# A minibinder against a Stenotrophomonas PIN-like domain

The target is a PIN-like domain-containing protein from Stenotrophomonas. Its site is mostly helical, with an exposed hydrophobic patch bordered by polar and charged residues. The binder has 68 residues and three helices.

Target sequence: MDMPLARNVVLIDYENVQPPSLKELAAPGFTVMVFVGASQARISMDVAEAIQALGSQGRYIRCHGSGPNALDFHIAFYIGELAAVDPKAYFHIISRDTGFDPLVAHLKSRGLQAGRCASVADLPMFRAARPKAAAAAAPAAKTVAPDARLMHLRDWLVRQDKARPGSTVALHNSISNLFQKTLAATEVNALVQQLQQNNWIVLDGNKVRYPLPA

Starting binder: SRVYTDEERQELIEELYRFLRENGIEDPEGAFKVLLKAYAKEPEGEELTPEERKVERLFQEFFKRLRQ

Here is the predicted structure of the unmutated complex.
């Protein structure tokens, strides 16, 4: 086989996310599949041109059946088959539908690499290379001073009460979302460290405890 | 292992839909959401409903045949 499965397999839920460009994915190490539902009458010319430009790295998959259940199933079916062929591949689902998150968790529990992002720009390899794009999406939070950020976060945690994040991953994601994804990973880590230093949380392996819940 | 074209994958999915219908699943496309509910329960150790257990077993049975 001259073109093995690339290390990063990107599966795009086109009914949910219509990316304006796939050019970032035209690099070595990507396989791109754009899943188009039966009810989707048109693919934009920009996406069609981008798929053609990807050559053997990219293609679109027309899904038989109706509604989002059919497309979701096609994505999962492809991941299941491809993971059996190359279990070292990293599978990226591009969709805002959090209904994929149980599938992602299941794949991870079986030792596979998988994730879901709301956009191509939010893929981990691109966020590290382009932190400015995340800042442009949520300008209101970027004006908050460091002490105000910590107090805002503390107040938010108090309001969550029983819904507080229970794992380190959940805490990082919640902090990122609270500040509308305007914080770099190092800034999120610094906030977590400050929560620890103030004894507002305790990190126990991957778990987060709250010794002073209110 | 097999090399499938996208057309062959589409045919396999239609075969799976038929298999699910023959085994009493009225909405094969919706069965995937039932499977996802079962997946969400596994890390928590929650008991599966009879429907979730049936759907999970049927999917496993179909894919076992593919791995032969």
């Amino acid at each position: 086989m001259d073109m093995p499965l690339a290390r990063n397999v990107v599966l795009i839920d086109y009914e949910n996310v219509q990316p304006p460009s796939l050019k970032e994915l035209a690099a070595p190490g990507f396989t791109v599949m754009v899943f188009v539902g039966a009810s989707q009458a048109r693919i934009s010319m920009d996406v069609a041109e981008a798929i053609q430009a990807l050559g053997s790295q990219g293609r679109y998959i027309r899904c038989h059946g109706s509604g989002p259940n059919a497309l979701d199933f096609h994505i999962a079916f492809y991941i299941g088959e491809l993971a059996a062929v190359d279990p070292k591949a990293y599978f990226h689902i591009i969709s805002r539908d959090t209904g994929f998150d149980p599938l992602v968790a299941h794949l991870k529990s079986r030792g596979l690499q998988a994730g879901r992002c709301a956009s191509v720009a939010d893929l981990p390899m691109f966020r590290a290379a382009r932190p400015k794009a995340a800042a442009a999406a949520a300008p209101a939070a970027k004006t908050v001073a460091p002490d105000a950020r910590l107090m805002h976060l503390r107040d938010w945690l108090v309001r969550q009460d029983k819904a507080r994040p229970g794992s380190t991953v959940a805490l990082h994601n919640s902090i990122s979302n609270l500040f509308q994804k305007t914080l770099a990973a190092t800034e999120v880590n610094a906030l977590v460290q400050q929560l620890q230093q103030n004894n507002w949380i305790v990190l126990d392996g991957n778990k987060v405890r709250y010794p002073l819940p209110a | 292992s097999r090399v499938y074209t996208d057309e062959e994958r589409q045919e396999l999915i239609e075969e799976l839909y038929r298999f699910l219908r023959e085994n009493g699943i009225e909405d094969p496309e919706g069965a995937f959401k039932v499977l996802l509910k079962a997946y969400a329960k596994e890390p928590e150790g929650e008991e599966l409903t009879p429907e979730e257990r049936k759907v999970e077993r049927l999917f496993q049975e179909f894919f076992k045949r593919l791995r032969q």

All structures here are computed, as is every verdict on whether binding rises, falls or holds; nothing is measured. Each mutant is built from and compared with the current lead, initially the starting binder.

## Helix 1 and the edges of the site

The first mutant is Gln10→Thr. In helix 1, Gln10 hydrogen-bonds to the target's His74 and Arg62 backbone and rests against its His64. The change is predicted to weaken binding, and no reliable pose emerges. Threonine is probably too short to reach the same partners.

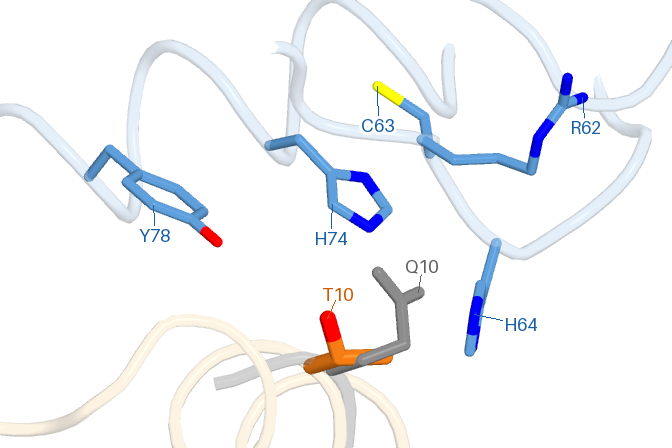
Gln10→Thr near target Arg62, His64 and His74, with the old side chain gray, the new one orange and target residues blue. Each close-up shows one of several predicted models, with close polar atoms joined by dashes; the text follows the consensus of the predictions, so the two can differ.

Next comes Arg9→Tyr/Glu29→Ile/Tyr39→Ser. Arg9 lies on target Tyr78, near the like-charged Arg59, and forms a salt bridge with Glu81. In helix 2, Glu29 touches target Gly65 and Ala70 and hydrogen-bonds to the Ser66 backbone, while Tyr39 covers target Leu103 and His106. This is a much poorer predicted binder, with no dependable placement. Losing a charge pair, a hydrogen bond or an aromatic surface could each be responsible.

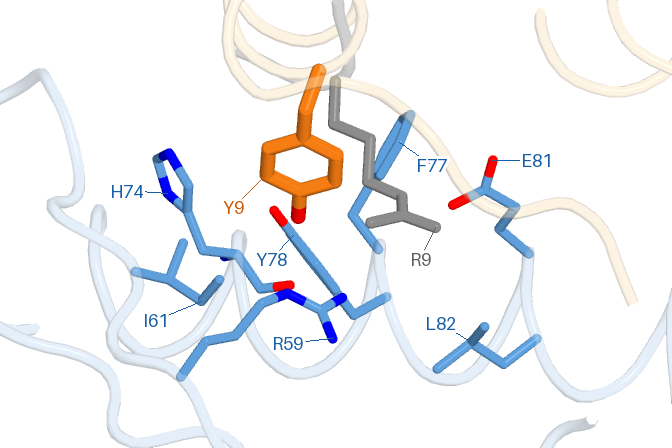
Arg9→Tyr, overlaid on the earlier pose, beside target Arg59, Tyr78 and Glu81.

In Tyr17→Arg/Tyr39→Gln, the outgoing tyrosines rest on target Phe73 and on target Leu103 and His106, respectively. The pair is predicted to strengthen binding greatly and becomes the current lead. Arg17 hydrogen-bonds to the target's His64 backbone, and Gln39 to its His106. Binder Arg9 and Glu29 gain packing on target Phe77 and Phe73, though some helix 2 contacts disappear. Long polar side chains may suit these edges, but the two contributions cannot be separated.

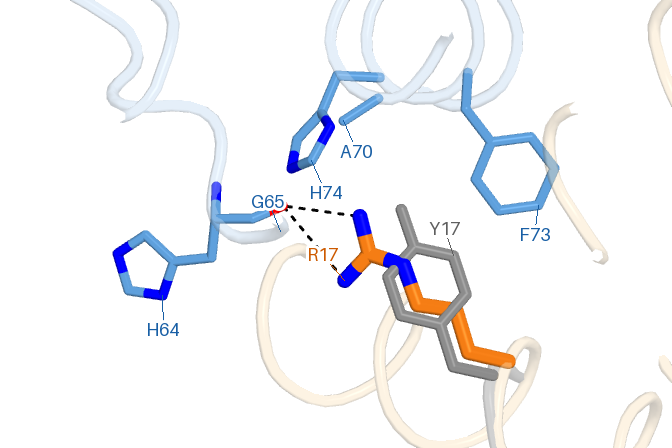
Tyr17→Arg with target His64, Gly65 and Phe73.

## The hydrophobic patch

Phe32→Glu/Phe59→Leu replaces two rings that lie on target Phe73, one from helix 2 and one from helix 3; Phe32 also touches target Ala76. Predicted binding weakens sharply, leaving no credible pose. A carboxylate beside a hydrophobic patch and the target's Asp72 is a plausible cause, although the smaller residue at 59 may contribute.

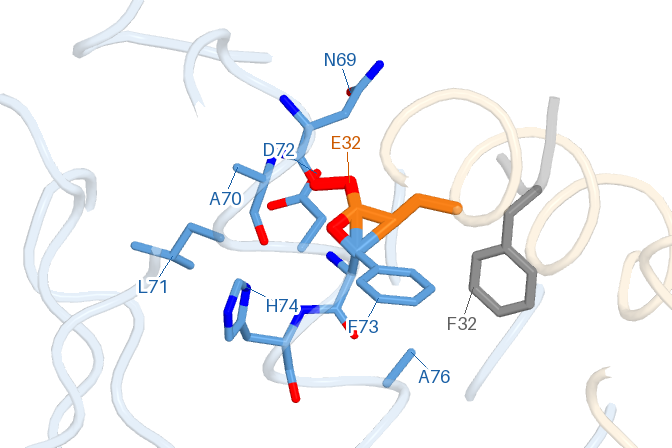
Phe32→Glu among target Asp72, Phe73 and Ala76.

Leu36→Phe enlarges a helix 2 residue that sits against target Pro102, Leu103 and His106. The mutant is a far poorer predicted binder and cannot be placed with confidence. In this lead, the ring may lack room, with the binder's bulky Phe32 one turn away.

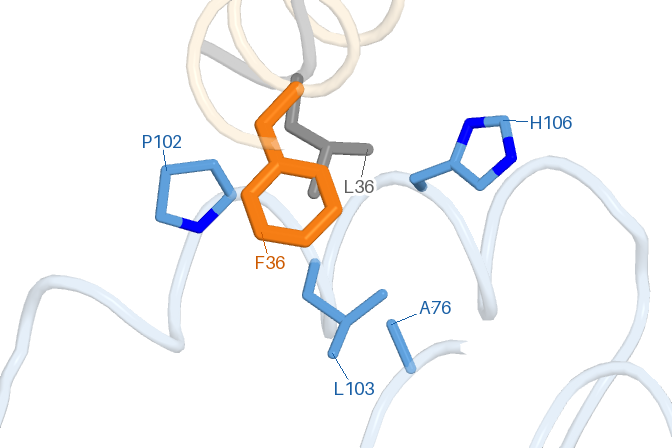
Leu36→Phe, superposed on the earlier pose, near target Ala76, Pro102, Leu103 and His106.

Leu16→Phe alters a helix 1 residue nestled against target Phe73 and Phe77. It is predicted to weaken binding severely, and the pose becomes uncertain. Leucine probably fills this space already, so a rigid ring would crowd the target's own.

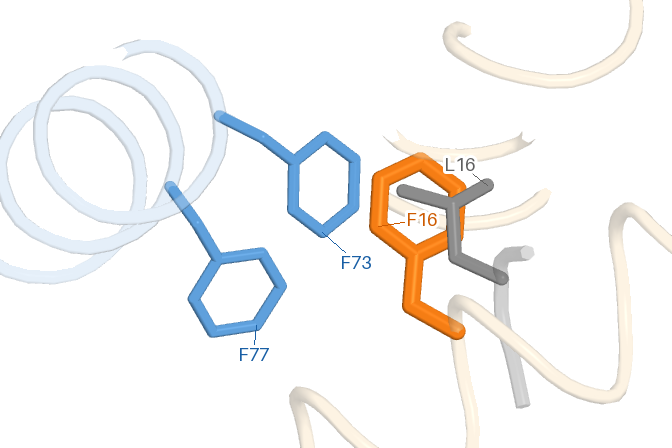
Leu16→Phe facing target Phe73 and Phe77.

## The binder's N-terminal end

Ser1→Gln changes the first residue, which hydrogen-bonds to the target's Ala84 backbone and touches its Val85. Predicted binding is essentially unchanged, and the current lead stays. Gln1 keeps both interactions and adds packing on Ala84, which apparently matters little at a chain end.

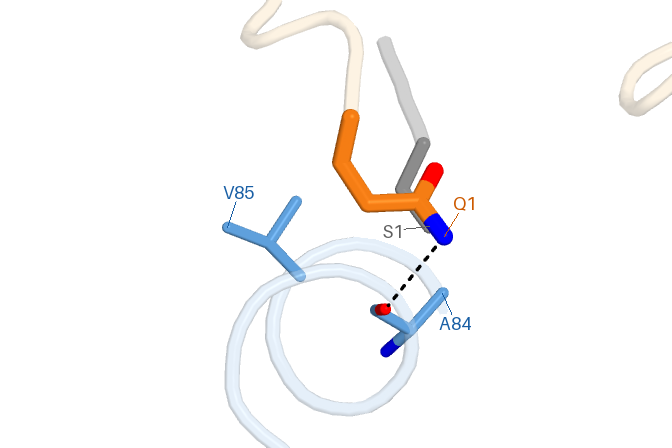
Ser1→Gln beside target Ala84 and Val85.

In Asp6→Thr/Pro28→Ala, helix 1's Asp6 forms a salt bridge with target Arg59 and a hydrogen bond with target Tyr78, while the loop residue Pro28 only grazes target Phe73. The result is a much poorer predicted binder with no trustworthy pose. The lost charge pair is a likely cause, but removing proline could also loosen the turn into helix 2.

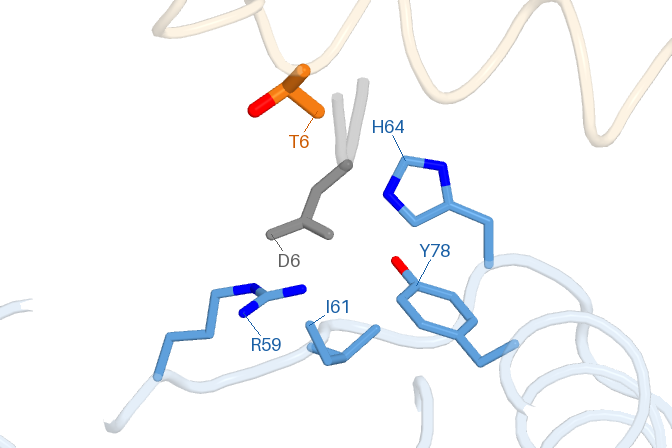
Asp6→Thr, laid over the earlier pose, near target Arg59 and Tyr78.

Tyr4→Arg replaces a loop residue that leans on target Glu81. This is predicted to strengthen binding, and the mutant becomes the current lead. Arg4 keeps the packing and adds a salt bridge to Glu81, while binder Asp6 gains contact with target Tyr78. Complementary charge probably explains the gain.

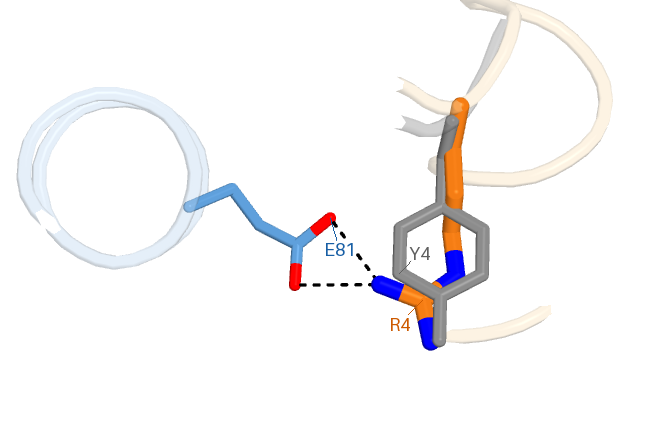
Tyr4→Arg next to target Glu81.

## Helices 2 and 3 across the target's helical face

Ser1→Gln/Phe32→Val/Gln39→Tyr follows. In the current lead, Ser1 just brushes target Val85, Phe32 lies on target Phe73 and Ala76, and Gln39 hydrogen-bonds to target His106. The mutant is a better predicted binder and takes over as lead.

Gln1 remains marginal, Val32 meets target Asp72 and Phe73, and Tyr39 spreads over target Pro102, Leu103 and His106. Binder Arg17 and Leu20 now reach target Phe73, although some N-terminal packing is lost. A smaller residue at 32 may let the helices settle closer, but its share cannot be separated from the tyrosine's.

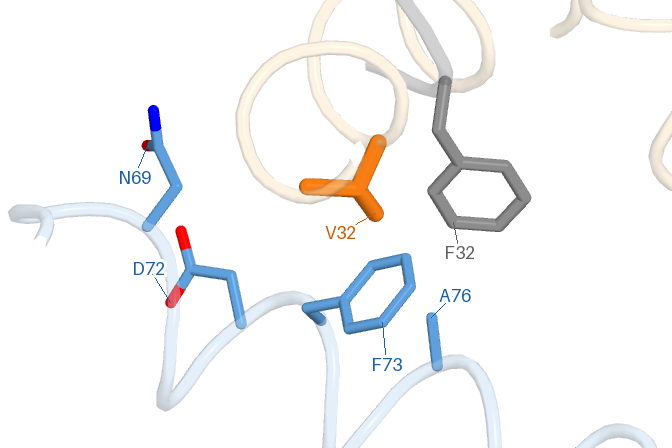
Phe32→Val with target Asp72, Phe73 and Ala76.

Leu16→Lys/Tyr39→His/Phe63→Trp changes each helix. Leu16 touches target Phe73, Tyr39 covers target Pro102, Leu103 and His106, and Phe63 lies on target Phe77 and Gly80. Together the changes are predicted to weaken binding drastically, and no convincing pose remains. A buried lysine charge, a smaller ring at 39 and an oversized one at 63 are all possible causes.

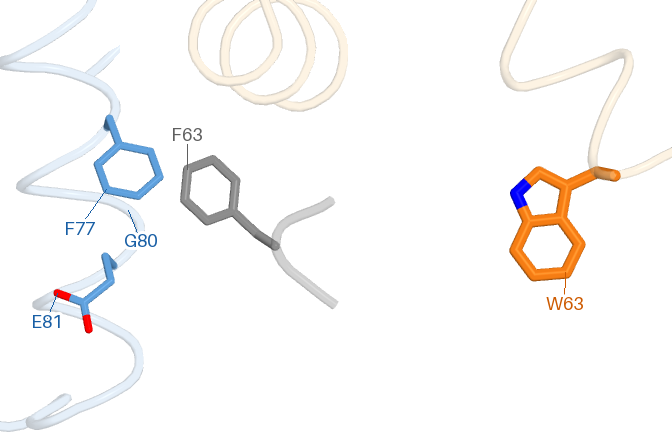
Phe63→Trp, overlaid on the earlier pose, against target Phe77, Gly80 and Glu81.

Tyr39→His/Phe62→Leu alters that same tyrosine along with a helix 3 residue that scarcely contacts target Phe77. This is a far poorer predicted binder, again without a reliable pose. Histidine is shared with the previous mutant and is therefore suspect, but Phe62 may help support the binder's own fold.

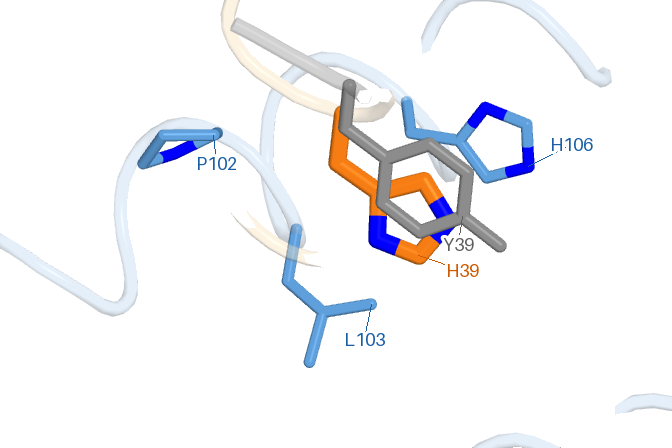
Tyr39→His, superposed on the earlier pose, near target Pro102, Leu103 and His106.

Tyr39→Met changes only the residue covering target Pro102, Leu103 and His106. Predicted binding weakens. Met39 touches the same partners, while binder Arg67 loses contact with target Ala84. A flexible chain may cover this surface less well than a broad, flat ring.

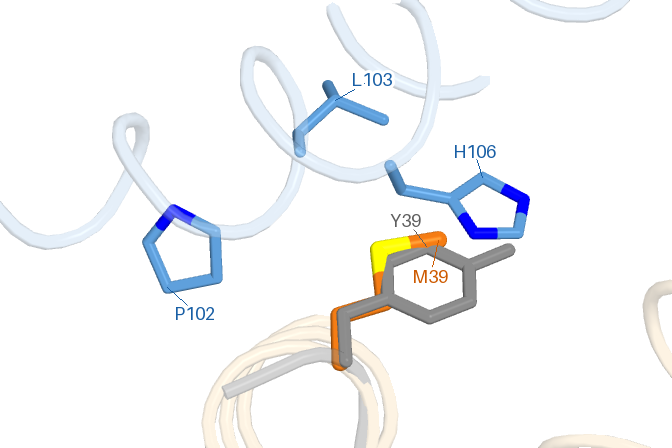
Tyr39→Met against target Pro102, Leu103 and His106.

In Val3→Glu/Val32→Phe/Arg67→Phe, the loop residue Val3 skims target Asp2, Met3 and Val85, and Val32 touches target Asp72 and Phe73. Helix 3's Arg67 rests on target Ala84, near the like-charged Arg110. The mutant is a poorer predicted binder.

Glu3 gains a salt bridge to target Arg7, Phe32 meets target Phe73 and Ala76, and Phe67 meets target Glu81 and Ala84. However, binder Arg17 and Leu20 leave target Phe73, reversing the shift that accompanied Val32. Bulk at 32 may hold helix 1 away, though the other changes could also matter.

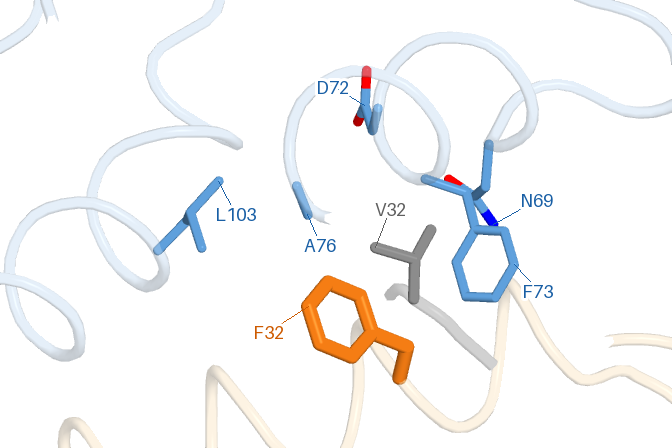
Val32→Phe beside target Asp72, Phe73 and Ala76.

Val32→Ala/Glu42→Thr shortens two helix 2 residues: Val32 on target Asp72 and Phe73, and Glu42, which packs against and hydrogen-bonds to target His106. It is predicted to weaken binding greatly. Ala32 keeps the same partners, but Thr42 has no lasting contact. Thinner packing at 32, the lost hydrogen bond or both may be responsible.

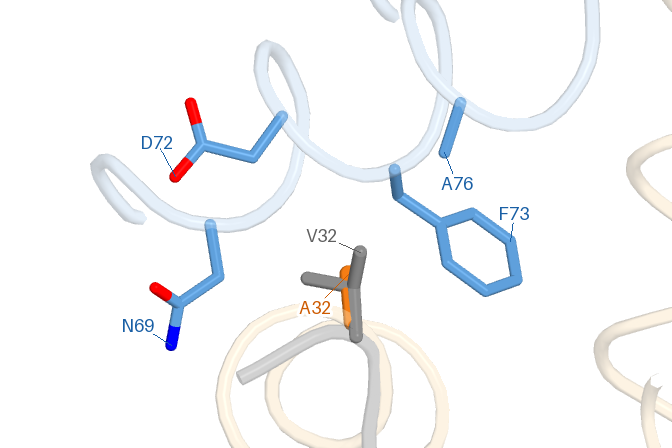
Val32→Ala near target Asp72 and Phe73.

Leu36→Phe is now made in a lead where Leu36 touches target Leu103. Here it is predicted to strengthen binding, and it becomes the current lead. Phe36 reaches target Ala76, Phe100 and Leu103, and binder Gln10 regains its hydrogen bond to the target's Arg62 backbone.

The same change was strongly unfavorable earlier. Val32 has plausibly freed room that Phe32 occupied, although the two leads also differ at binder positions 1, 4 and 39.

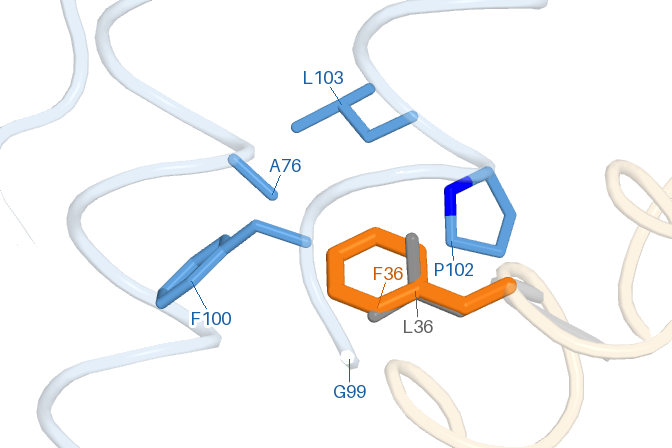
Leu36→Phe among target Ala76, Phe100 and Leu103.

Glu42→Met replaces the glutamate that hydrogen-bonds to target His106. Predicted binding holds about steady, and the lead is retained. Met42 makes no persistent target contact, so that hydrogen bond seems dispensable here. This points toward Ala32 as the larger problem in Val32→Ala/Glu42→Thr, without proving it.

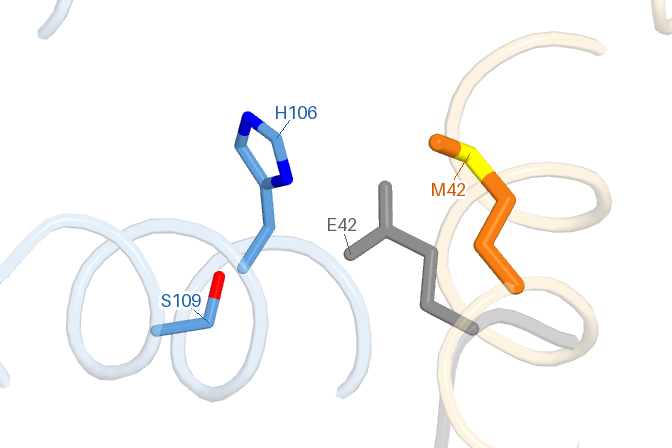
Glu42→Met near target His106 and Ser109.

Phe63→Ile swaps a helix 3 ring lying across target Phe77, Gly80 and Glu81. The mutant is a poorer predicted binder. Ile63 has no stable contact with the target, and binder Arg67 loses target Ala84. The shorter, branched side chain probably cannot reach the flat surface over the glycine.

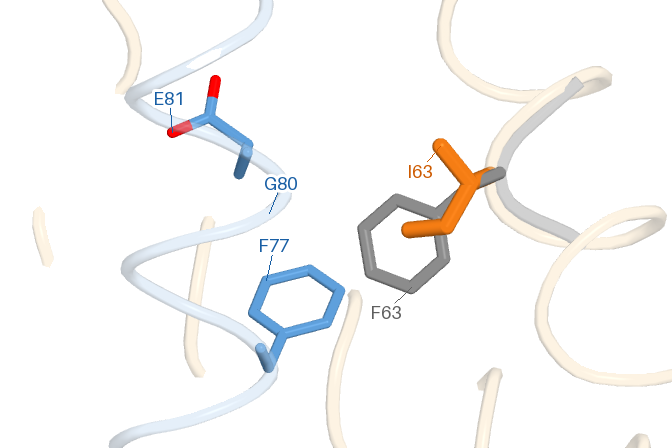
Phe63→Ile facing target Phe77, Gly80 and Glu81.

## The whole interface

The best design is the lead reached with Leu36→Phe, a far better predicted binder than the start, with a confidently modelled interface. It carries Ser1→Gln/Tyr4→Arg/Tyr17→Arg/Phe32→Val/Leu36→Phe, and position 39 is back to tyrosine.

Final binder: QRVRTDEERQELIEELRRFLRENGIEDPEGAVKVLFKAYAKEPEGEELTPEERKVERLFQEFFKRLRQ

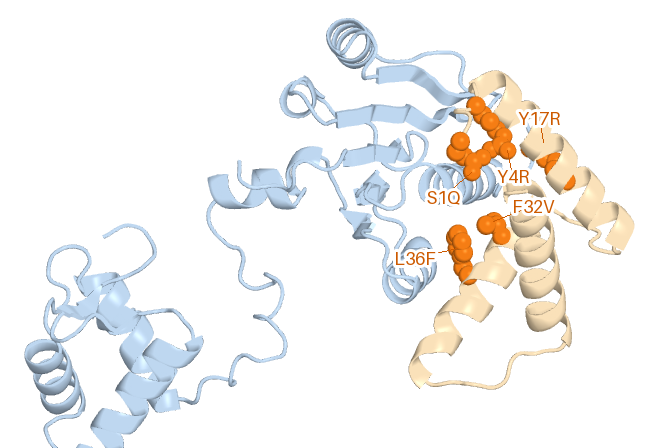
The final complex, with the target pale blue, the binder pale orange and side chains that differ from the start as orange spheres.

The predictions favor closely fitted hydrophobic side chains around target Phe73 and Phe77, supplied by binder Leu12, Ile13, Leu16, Leu20, Val32, Phe59 and Phe63. Sizes seem best chosen together: Phe36 helps toward target Phe100 and Leu103 in the design with a compact valine at 32. Aromatic rings are preferred at binder position 39, where tyrosine covers target Pro102, Leu103 and His106, and at 63, where phenylalanine covers target Gly80.

Around the rim, the models favor complementary charges and polar side chains with enough reach. Binder Arg4 and Arg9 pair with target Glu81, and binder Asp6 with target Arg59, while binder Gln10 and Arg17 hydrogen-bond to the target backbone at Arg62 and His64. Binder positions 1 and 42 tolerate the single changes tried.

The predictions argue against a ring at binder position 16, threonine at 10, methionine at 39 and isoleucine at 63. Less certainly, because these changes came with others, they also discourage charges at 16 or 32, alanine at 32, histidine at 39 and removing the rim's salt bridges.